Scientist: What surface of the target does this binder cover?

Colleague: A mostly helical face of a DUF1488 domain-containing protein from Shewanellaceae, where hydrophobic side chains lie among charged and polar ones. The structures and binding outcomes are all predictions, with no measurements behind them.

Scientist: The target sequence is: MYSFGVVMNQSIIFIDDIEWAEQEQAVTLKAQLQGMLIPCKITLSKLNEIYQLSITTEKEALELAEHKRFDLENIFEELIEKEAMDEQGVVLFS

The starting binder, a nanobody, is: EVQLVESGGGLVQPGGSLRLSCAASRFRFSLYNMYWVRQAPGKGLEWVSEISAFNGGTKYPDSVKGRFTISRDNAKNTLYLQMNSLRPEDTAVYYCAALFVATELNYYTLEFDYRGQGTLVTVSS

Co-folded model of the target and the binder:
């Protein structure tokens, strides 16, 4: 059955490069939804909370995010489907 | 229309065992911390067990620790509660509940993103 919510879920793709956002202390993935780019950020502190870790550096955060990319993509798909973007179209999981 | 449907409740003698199941549908079950909570007659909700979405960690209050075991099967979208050494004070309606990963549970309000209809467990001679 085709519905708006189902189409949005099925249309989300993530761009390969995971980047660090120094201001937010977060790793950033970019989702593409029907041509629109949605930056998806998760803070180092949230990563520590989710995985019960004590990492402290950008390098550790990026390595973890690469290892757990599937988990993070699934989290951001859920947040996007729940329309958790801010006024700038950014999802920040903090 | 998220659904959490509990089953496996019934009447059991003190010292007996029951296994509860909770079938989940229409949400990404694997992204949710899952919980069992219960409500005894005339009482409020009580937290009974918790299993984390990603790290598999489990938690129990002292009242059930060692007797109850929570588990999940993400391939089947199913949550379980194995209850052993049941006591009359375990009599309650048992609910399956969900919170999105890394959402902090307030143990006083016990508010969840989703909660099922419940299954009745009666422990009586």
């Amino acid at each position: 059955m085709y519905s708006f919510g189902v189409v949005m879920n099925q249309s989300i793709i993530f761009i390969d490069d995971i980047e660090w956002a120094e201001q937010e202390q977060a790793v950033t993935l970019k989702a593409q939804l029907q041509g629109m780019l949605i930056p998806c950020k998760i803070t180092l502190s949230k990563l520590n909370e989710i995985y019960q870790l004590s990492i402290t550096t950008e390098k550790e955060a990026l390595e973890l995010a690469e290892h757990k990319r599937f988990d993070l993509e699934n989290i951001f798909e859920e947040l996007i489907e729940k329309e958790a973007m801010d006024e700038q179209g950014v999802v920040l999981f903090s | 229309e998220v659904q959490l449907v509990e089953s496996g409740g019934g009447l059991v003698q003190p010292g007996g065992s029951l296994r509860l199941s909770c079938a989940a549908s229409r949400f990404r079950f694997s992204l949710y911390n899952m919980y069992w909570v219960r409500q005894a007659p005339g009482k409020g909700l009580e937290w009974v067990s918790e299993i984390s979405a990603f790290n598999g960690g489990t938690k129990y209050p002292d009242s059930v620790k060692g007797r109850f075991t929570i588990s999940r099967d993400n391939a089947k979208n199913t949550l379980y509660l194995q209850m052993n050494s049941l006591r009359p004070e375990d009599t309650a309606v048992y609910y399956c509940a969900a919170l999105f990963v890394a959402t902090e549970l307030n143990y006083y309000t016990l508010e969840f993103d989703y909660r099922g209809q419940g299954t009745l467990v009666t422990v009586s001679s």

Numbering runs sequentially along each chain, not by an antibody scheme. Each round is compared with the parent, the best design so far. Would the binder's V101F+E111G variant bind better or worse than the parent?

Colleague: Far worse, by prediction. In CDR3, V101 rests against target I50 and I75, while E111 has no stable contact. The variant cannot be placed reliably on the target. The ring may crowd the site, but this round cannot separate the two substitutions.

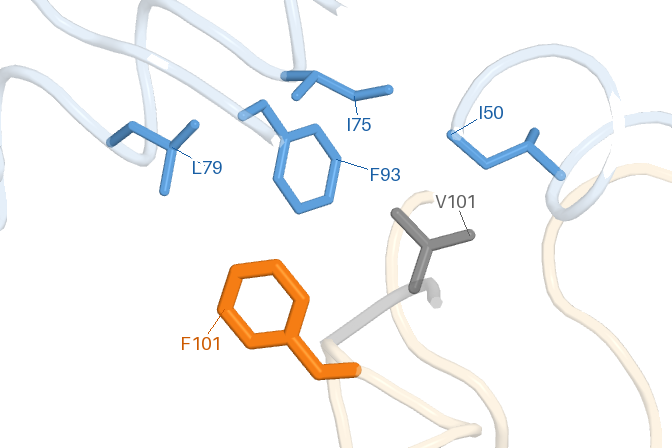
V101F overlaid on the parent's pose near target I50, I75, L79 and F93, with the old side chain gray, the new one orange and target residues blue. Throughout, dashed lines are the polar contacts of just the one model drawn; the text counts only contacts that most of the models share.

Scientist: If the Y32H variant were made, would it lose grip?

Colleague: Yes, its predicted grip loosens greatly. Y32, in CDR1, hydrogen-bonds to target E78 and K82, and with histidine no dependable binding mode emerges. The shorter side chain probably cannot reach where the tyrosine hydroxyl does.

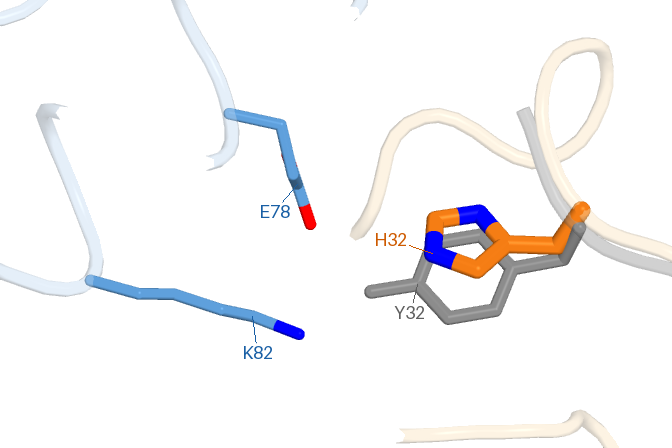
Y32H overlaid on the parent's pose, with target E78 and K82.

Scientist: Does R28Q+V101L weaken or strengthen the grip?

Colleague: It is predicted to weaken it severely. R28, in CDR1, forms salt bridges with target E77, E78 and E81, which neutral glutamine cannot do. That is a plausible cause, but the variant's placement is uncertain, and leucine may also fit poorly at 101.

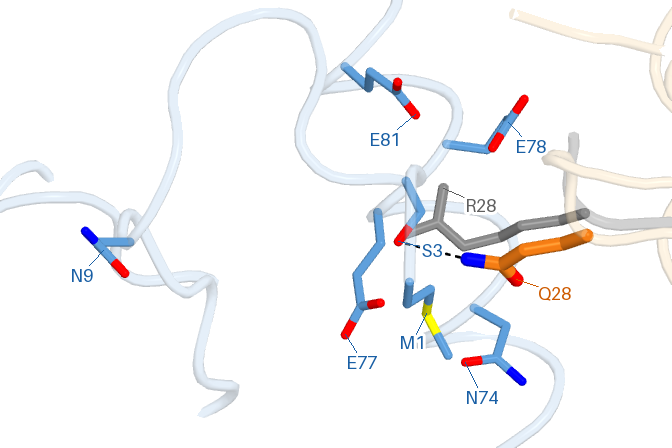
R28Q, with target residues including N74, E77, E78 and E81.

Scientist: Would V101I outcompete the parent?

Colleague: Plausibly not; they look evenly matched in the predictions, so valine stays. Isoleucine meets target F93 instead of I50 and I75. Binder F100 shifts from target F93 to K82, and binder A102 gives up target K46, hydrogen bond included, for F93. The gains and losses seem to cancel.

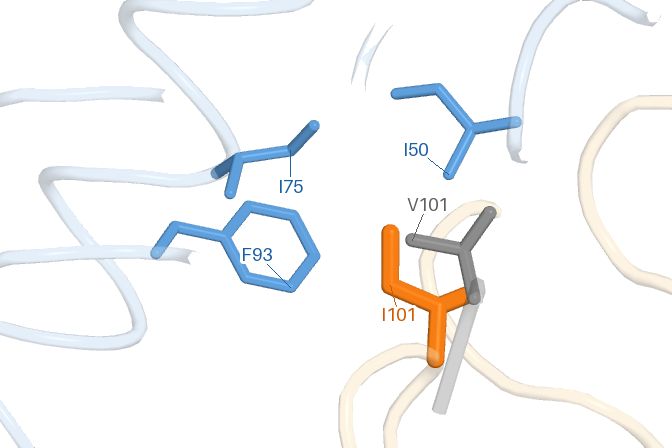
V101I, with target I50, I75 and F93.

Scientist: Following N55T+A102G, how does the binder compare with the parent?

Colleague: It is predicted to bind far better and becomes the parent. In CDR2, N55 touches only target Q52, whereas threonine also lies against Y51. In CDR3, glycine loses alanine's packing with target K46 and E49 but keeps the backbone hydrogen bond to K46. Threonine's methyl may suit the aromatic ring, and glycine may relax the loop; neither can be credited alone.

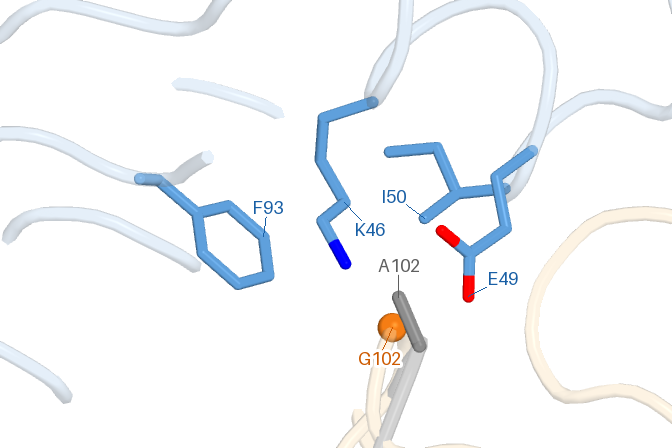
A102G, with target K46, E49, I50 and F93.

Scientist: Is R28N+T55N deleterious to binding?

Colleague: Yes, strongly so in the predictions, and no convincing complex forms. Asparagine at 28 has no charge to offer target E77, E78 and E81, while the reversion at 55 removes the threonine that meets target Y51 and Q52. Both losses could contribute.

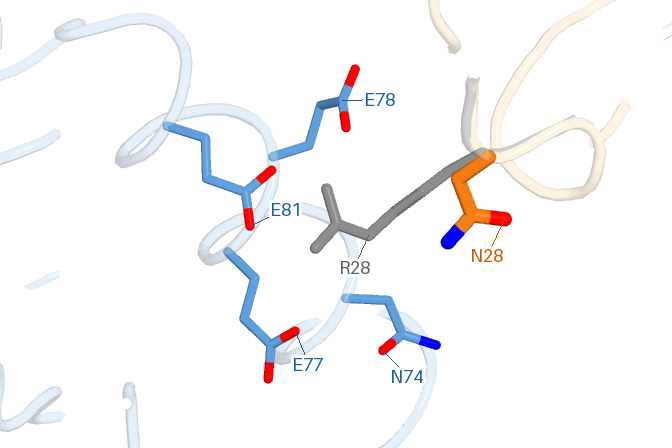
R28N overlaid on the parent's pose, with target N74, E77, E78 and E81.

Scientist: Would V101F on its own bind better or worse than the parent?

Colleague: Much worse, as modelled. Phenylalanine keeps valine's contacts with target I50 and I75 and adds F93. However, binder F54 loses target D71, binder T55 loses target Y51, and binder F100 loses target I75. The ring seems to make room for itself at the expense of the surrounding interface.

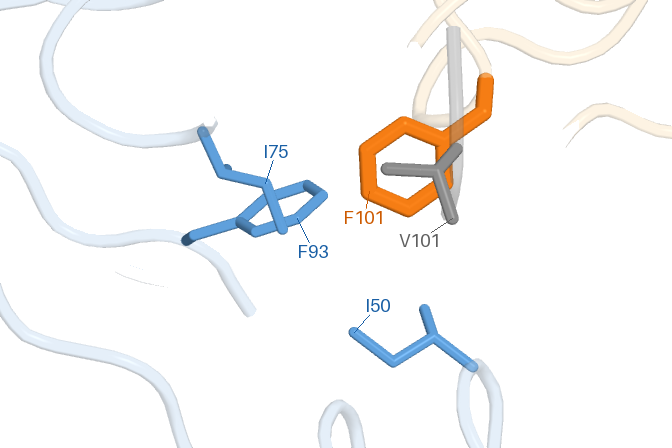
V101F, with target I50, I75 and F93.

Scientist: Would a V101P variant lose grip?

Colleague: Yes, its grip is expected to loosen sharply. Where valine nestles against target I50 and I75, proline only grazes I50 and F93. Its ring, tied back to the backbone, probably fills the space poorly and may constrain the loop.

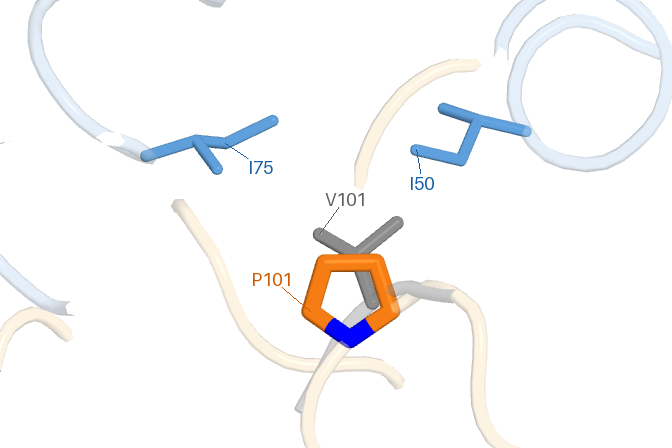
V101P, with target I50 and I75.

Scientist: Does G57I+E104P weaken or strengthen the grip?

Colleague: It strengthens the predicted grip, and both substitutions carry forward. Neither old residue has a lasting target contact. I57, in CDR2, now leans on target Q52, taking over from binder T55, and P104, in CDR3, brushes target E49. Added packing, a stiffer loop or removal of a negative charge near E49 might each help, but their shares are unknown.

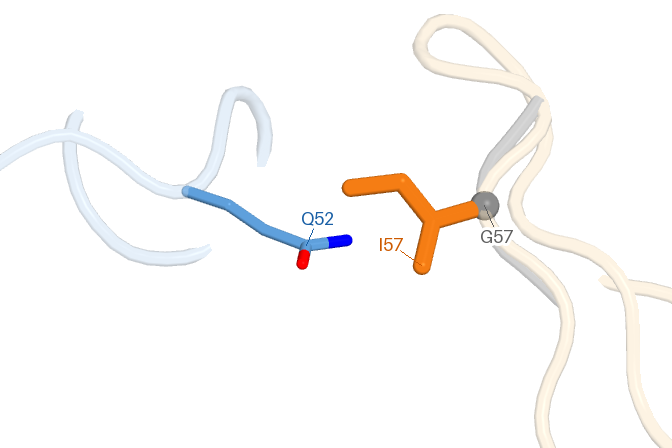
G57I, with target Q52.

Scientist: Would S52L outcompete the parent?

Colleague: Yes, plausibly; it is predicted to bind better and becomes the parent. Binder S52, in CDR2, hydrogen-bonds to target Q52, and leucine replaces that bond with packing on the same residue. A hydrogen bond must compete with water, so covering the glutamine may be worth more here.

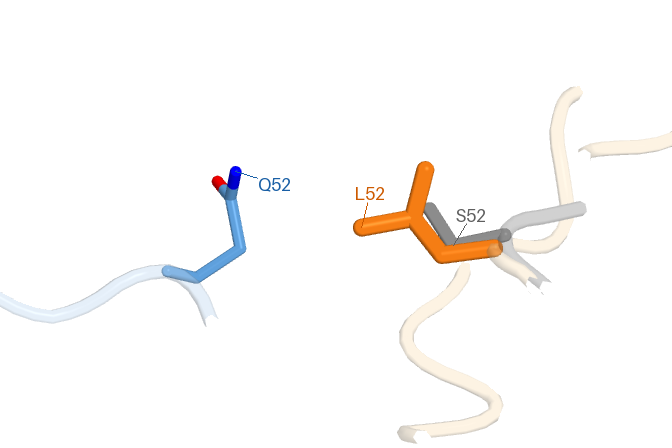
Binder S52L, with target Q52.

Scientist: Following F100N, how does binding compare?

Colleague: It is computed to be far worse than the parent's. F100, in CDR3, lies across target I75, E78, L79 and F93. With asparagine the binder has no trustworthy placement, probably because a small polar amide cannot cover that largely hydrophobic patch.

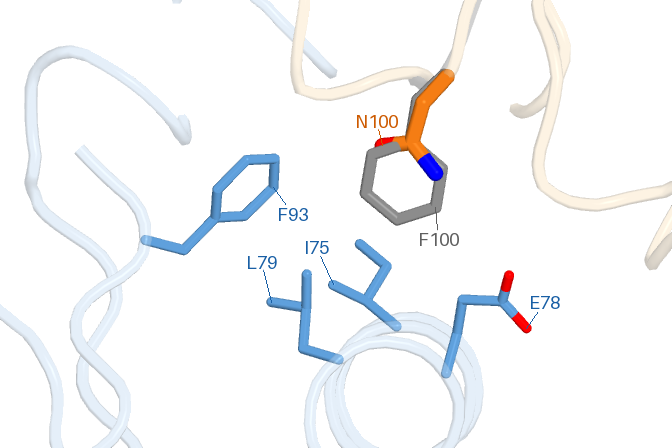
F100N overlaid on the parent's pose, with target I75, E78, L79 and F93.

Scientist: Is F100I+V101I deleterious?

Colleague: Yes, the predicted loss is large. I101 retains target I50 and I75, but I100 merely skims E78 and L79, losing the ring's contacts with I75 and F93. A new hydrogen bond from binder Y114 to target K82 does not compensate. Since V101I is neutral in an earlier parent, F100I is the likelier cause, suggesting that hydrophobicity alone is not enough there.

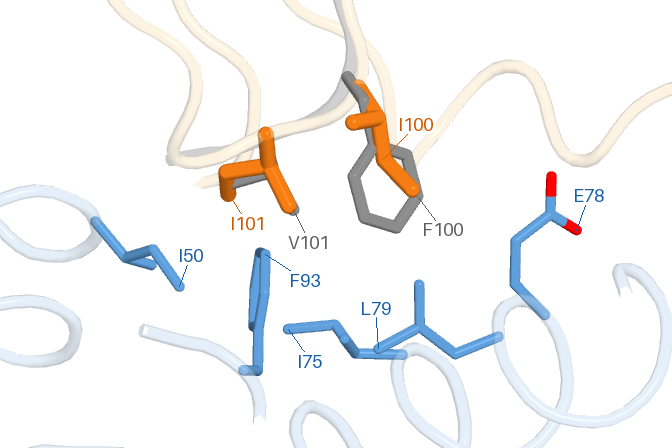
F100I+V101I, with target I50, I75, E78, L79 and F93.

Scientist: Would T55W bind better or worse than the parent?

Colleague: Far worse, according to the prediction. Tryptophan keeps threonine's packing with target Y51, adds a hydrogen bond to that residue's backbone and reaches target K68. These contacts do not explain the loss.

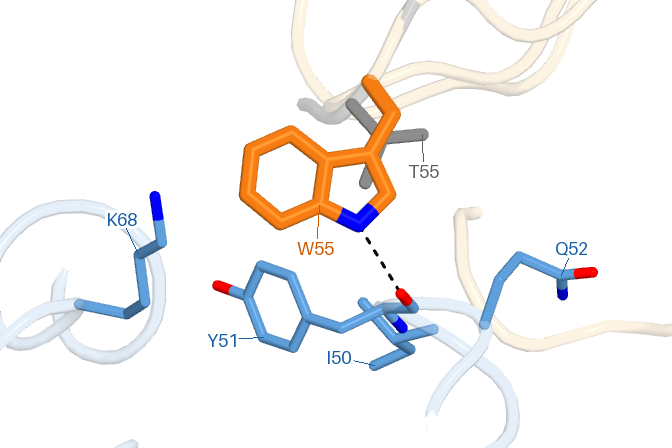
T55W, with target I50, Y51, Q52 and K68.

Scientist: If Y32F+F100L were made, would it lose grip?

Colleague: Yes, the modelled grip loosens. Without its hydroxyl, residue 32 loses the hydrogen bond to target K82 and only lightly touches E78 and K82. Leucine at 100 keeps just target L79 from the ring's patch. Both substitutions look conservative, yet either loss could matter.

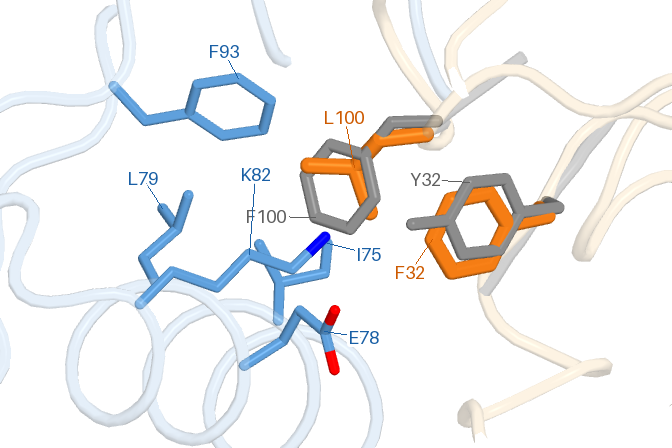
Y32F+F100L, with target I75, E78, L79, K82 and F93.

Scientist: Does L31H+F54M weaken or strengthen the grip?

Colleague: It weakens the predicted grip greatly. In CDR1, histidine keeps leucine's contacts with target N74 and I75 and trades packing on E78 for a hydrogen bond, while binder R28 loses its salt bridge to E78. In CDR2, methionine keeps phenylalanine's contacts with target I50, Y51 and I75 but loses D71. Histidine may compete with the arginine, or flexible methionine may fit less snugly than a ring.

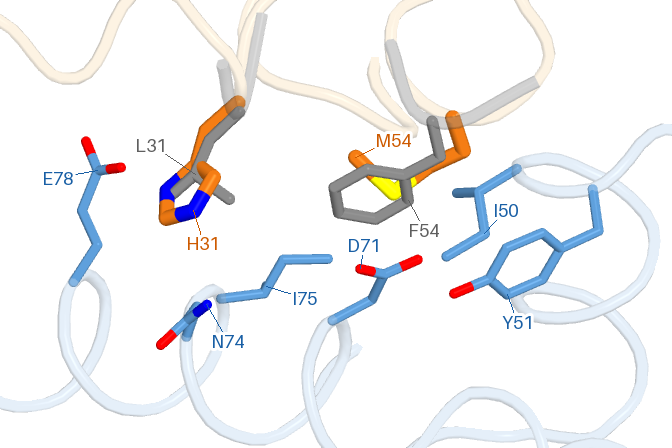
L31H+F54M, with target I50, Y51, D71, N74, I75 and E78.

Scientist: Would V101M+P104K outcompete the parent?

Colleague: No, it is expected to lose by a wide margin. Methionine still meets target I50 and I75, but binder F100 loses I75. The parent's P104 rests on target E49, whereas lysine finds no steady partner despite its opposite charge. Target Q52 also exchanges binder L52 for T55. A longer side chain at 101 or a looser loop could be responsible.

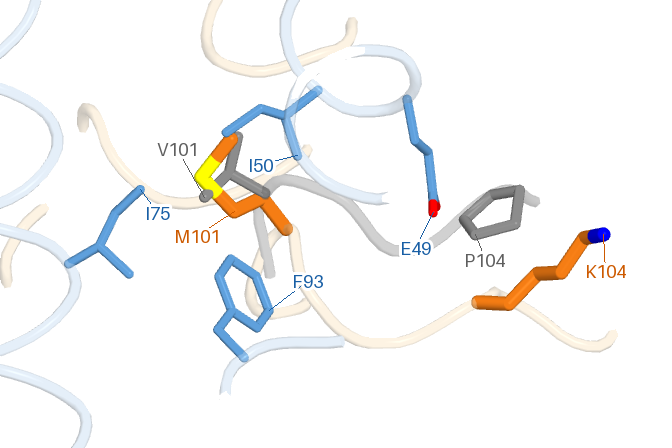
V101M+P104K, with target E49, I50, I75 and F93.

Scientist: Following T55S+G102E, how does the binder compare with the parent?

Colleague: Its predicted binding is far worse. Serine touches target Q52 instead of Y51. Glutamate lies against target F93 and lacks glycine's backbone hydrogen bond to K46, while binder F100 loses target I75 and F93. A charged side chain may be intruding on the hydrophobic patch, though losing threonine's methyl could also count.

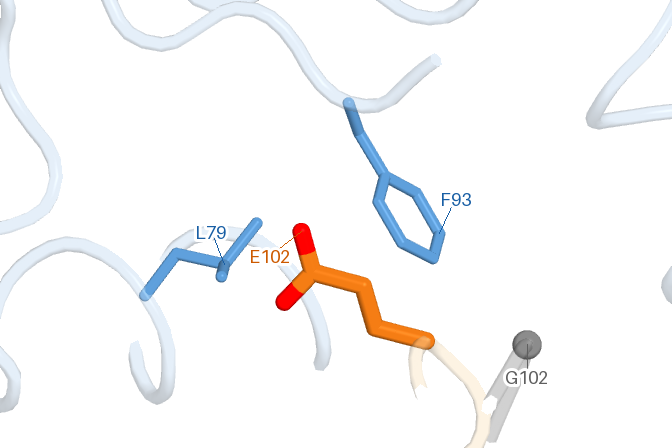
G102E, with the parent overlaid on the variant's pose near target L79 and F93.

Scientist: Which design is best overall?

Colleague: The one carrying S52L+N55T+G57I+A102G+E104P. It is predicted to bind far better than the start, with a confidently modelled interface. Its sequence is: EVQLVESGGGLVQPGGSLRLSCAASRFRFSLYNMYWVRQAPGKGLEWVSEILAFTGITKYPDSVKGRFTISRDNAKNTLYLQMNSLRPEDTAVYYCAALFVGTPLNYYTLEFDYRGQGTLVTVSS

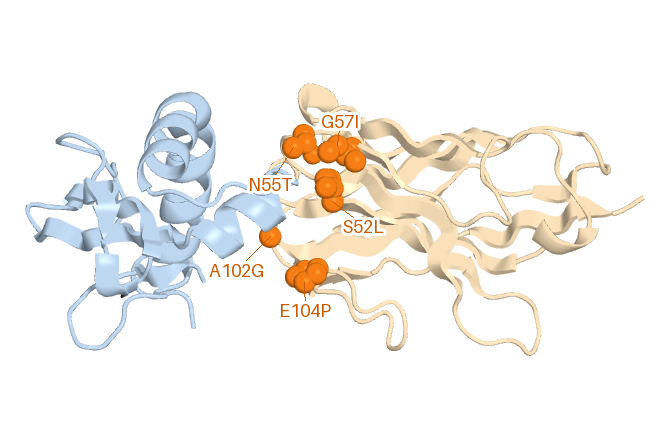
The whole final complex, with the target pale blue, the binder pale orange and side chains that differ from the start as orange spheres.

Scientist: What does this target want from a binder?

Colleague: The predictions favor a closely fitted hydrophobic center over target I50, I75, L79 and F93. That means phenylalanine at binder position 100 and a compact, beta-branched side chain at 101, either valine or isoleucine. Binder L31 and F54 flank these, although they are only varied together. At the rim, the predictions favor binder Y32, whose hydroxyl can reach target K82, and apparently a positive R28 facing target E77, E78 and E81, though R28 is never changed alone.

They also favor binder L52 and I57 against target Q52, T55 against target Y51, G102 with its backbone bonded to target K46, and P104 beside target E49. Of those gains, only the leucine's is isolated.

They disfavor phenylalanine or proline at 101, asparagine at 100, histidine at 32 and tryptophan at 55. Paired substitutions also argue against aliphatic residues at 100, leucine or methionine at 101, a neutral amide at 28 and glutamate at 102. Extra contacts from a larger side chain are no assurance of better predicted binding, especially when its neighbors lose theirs.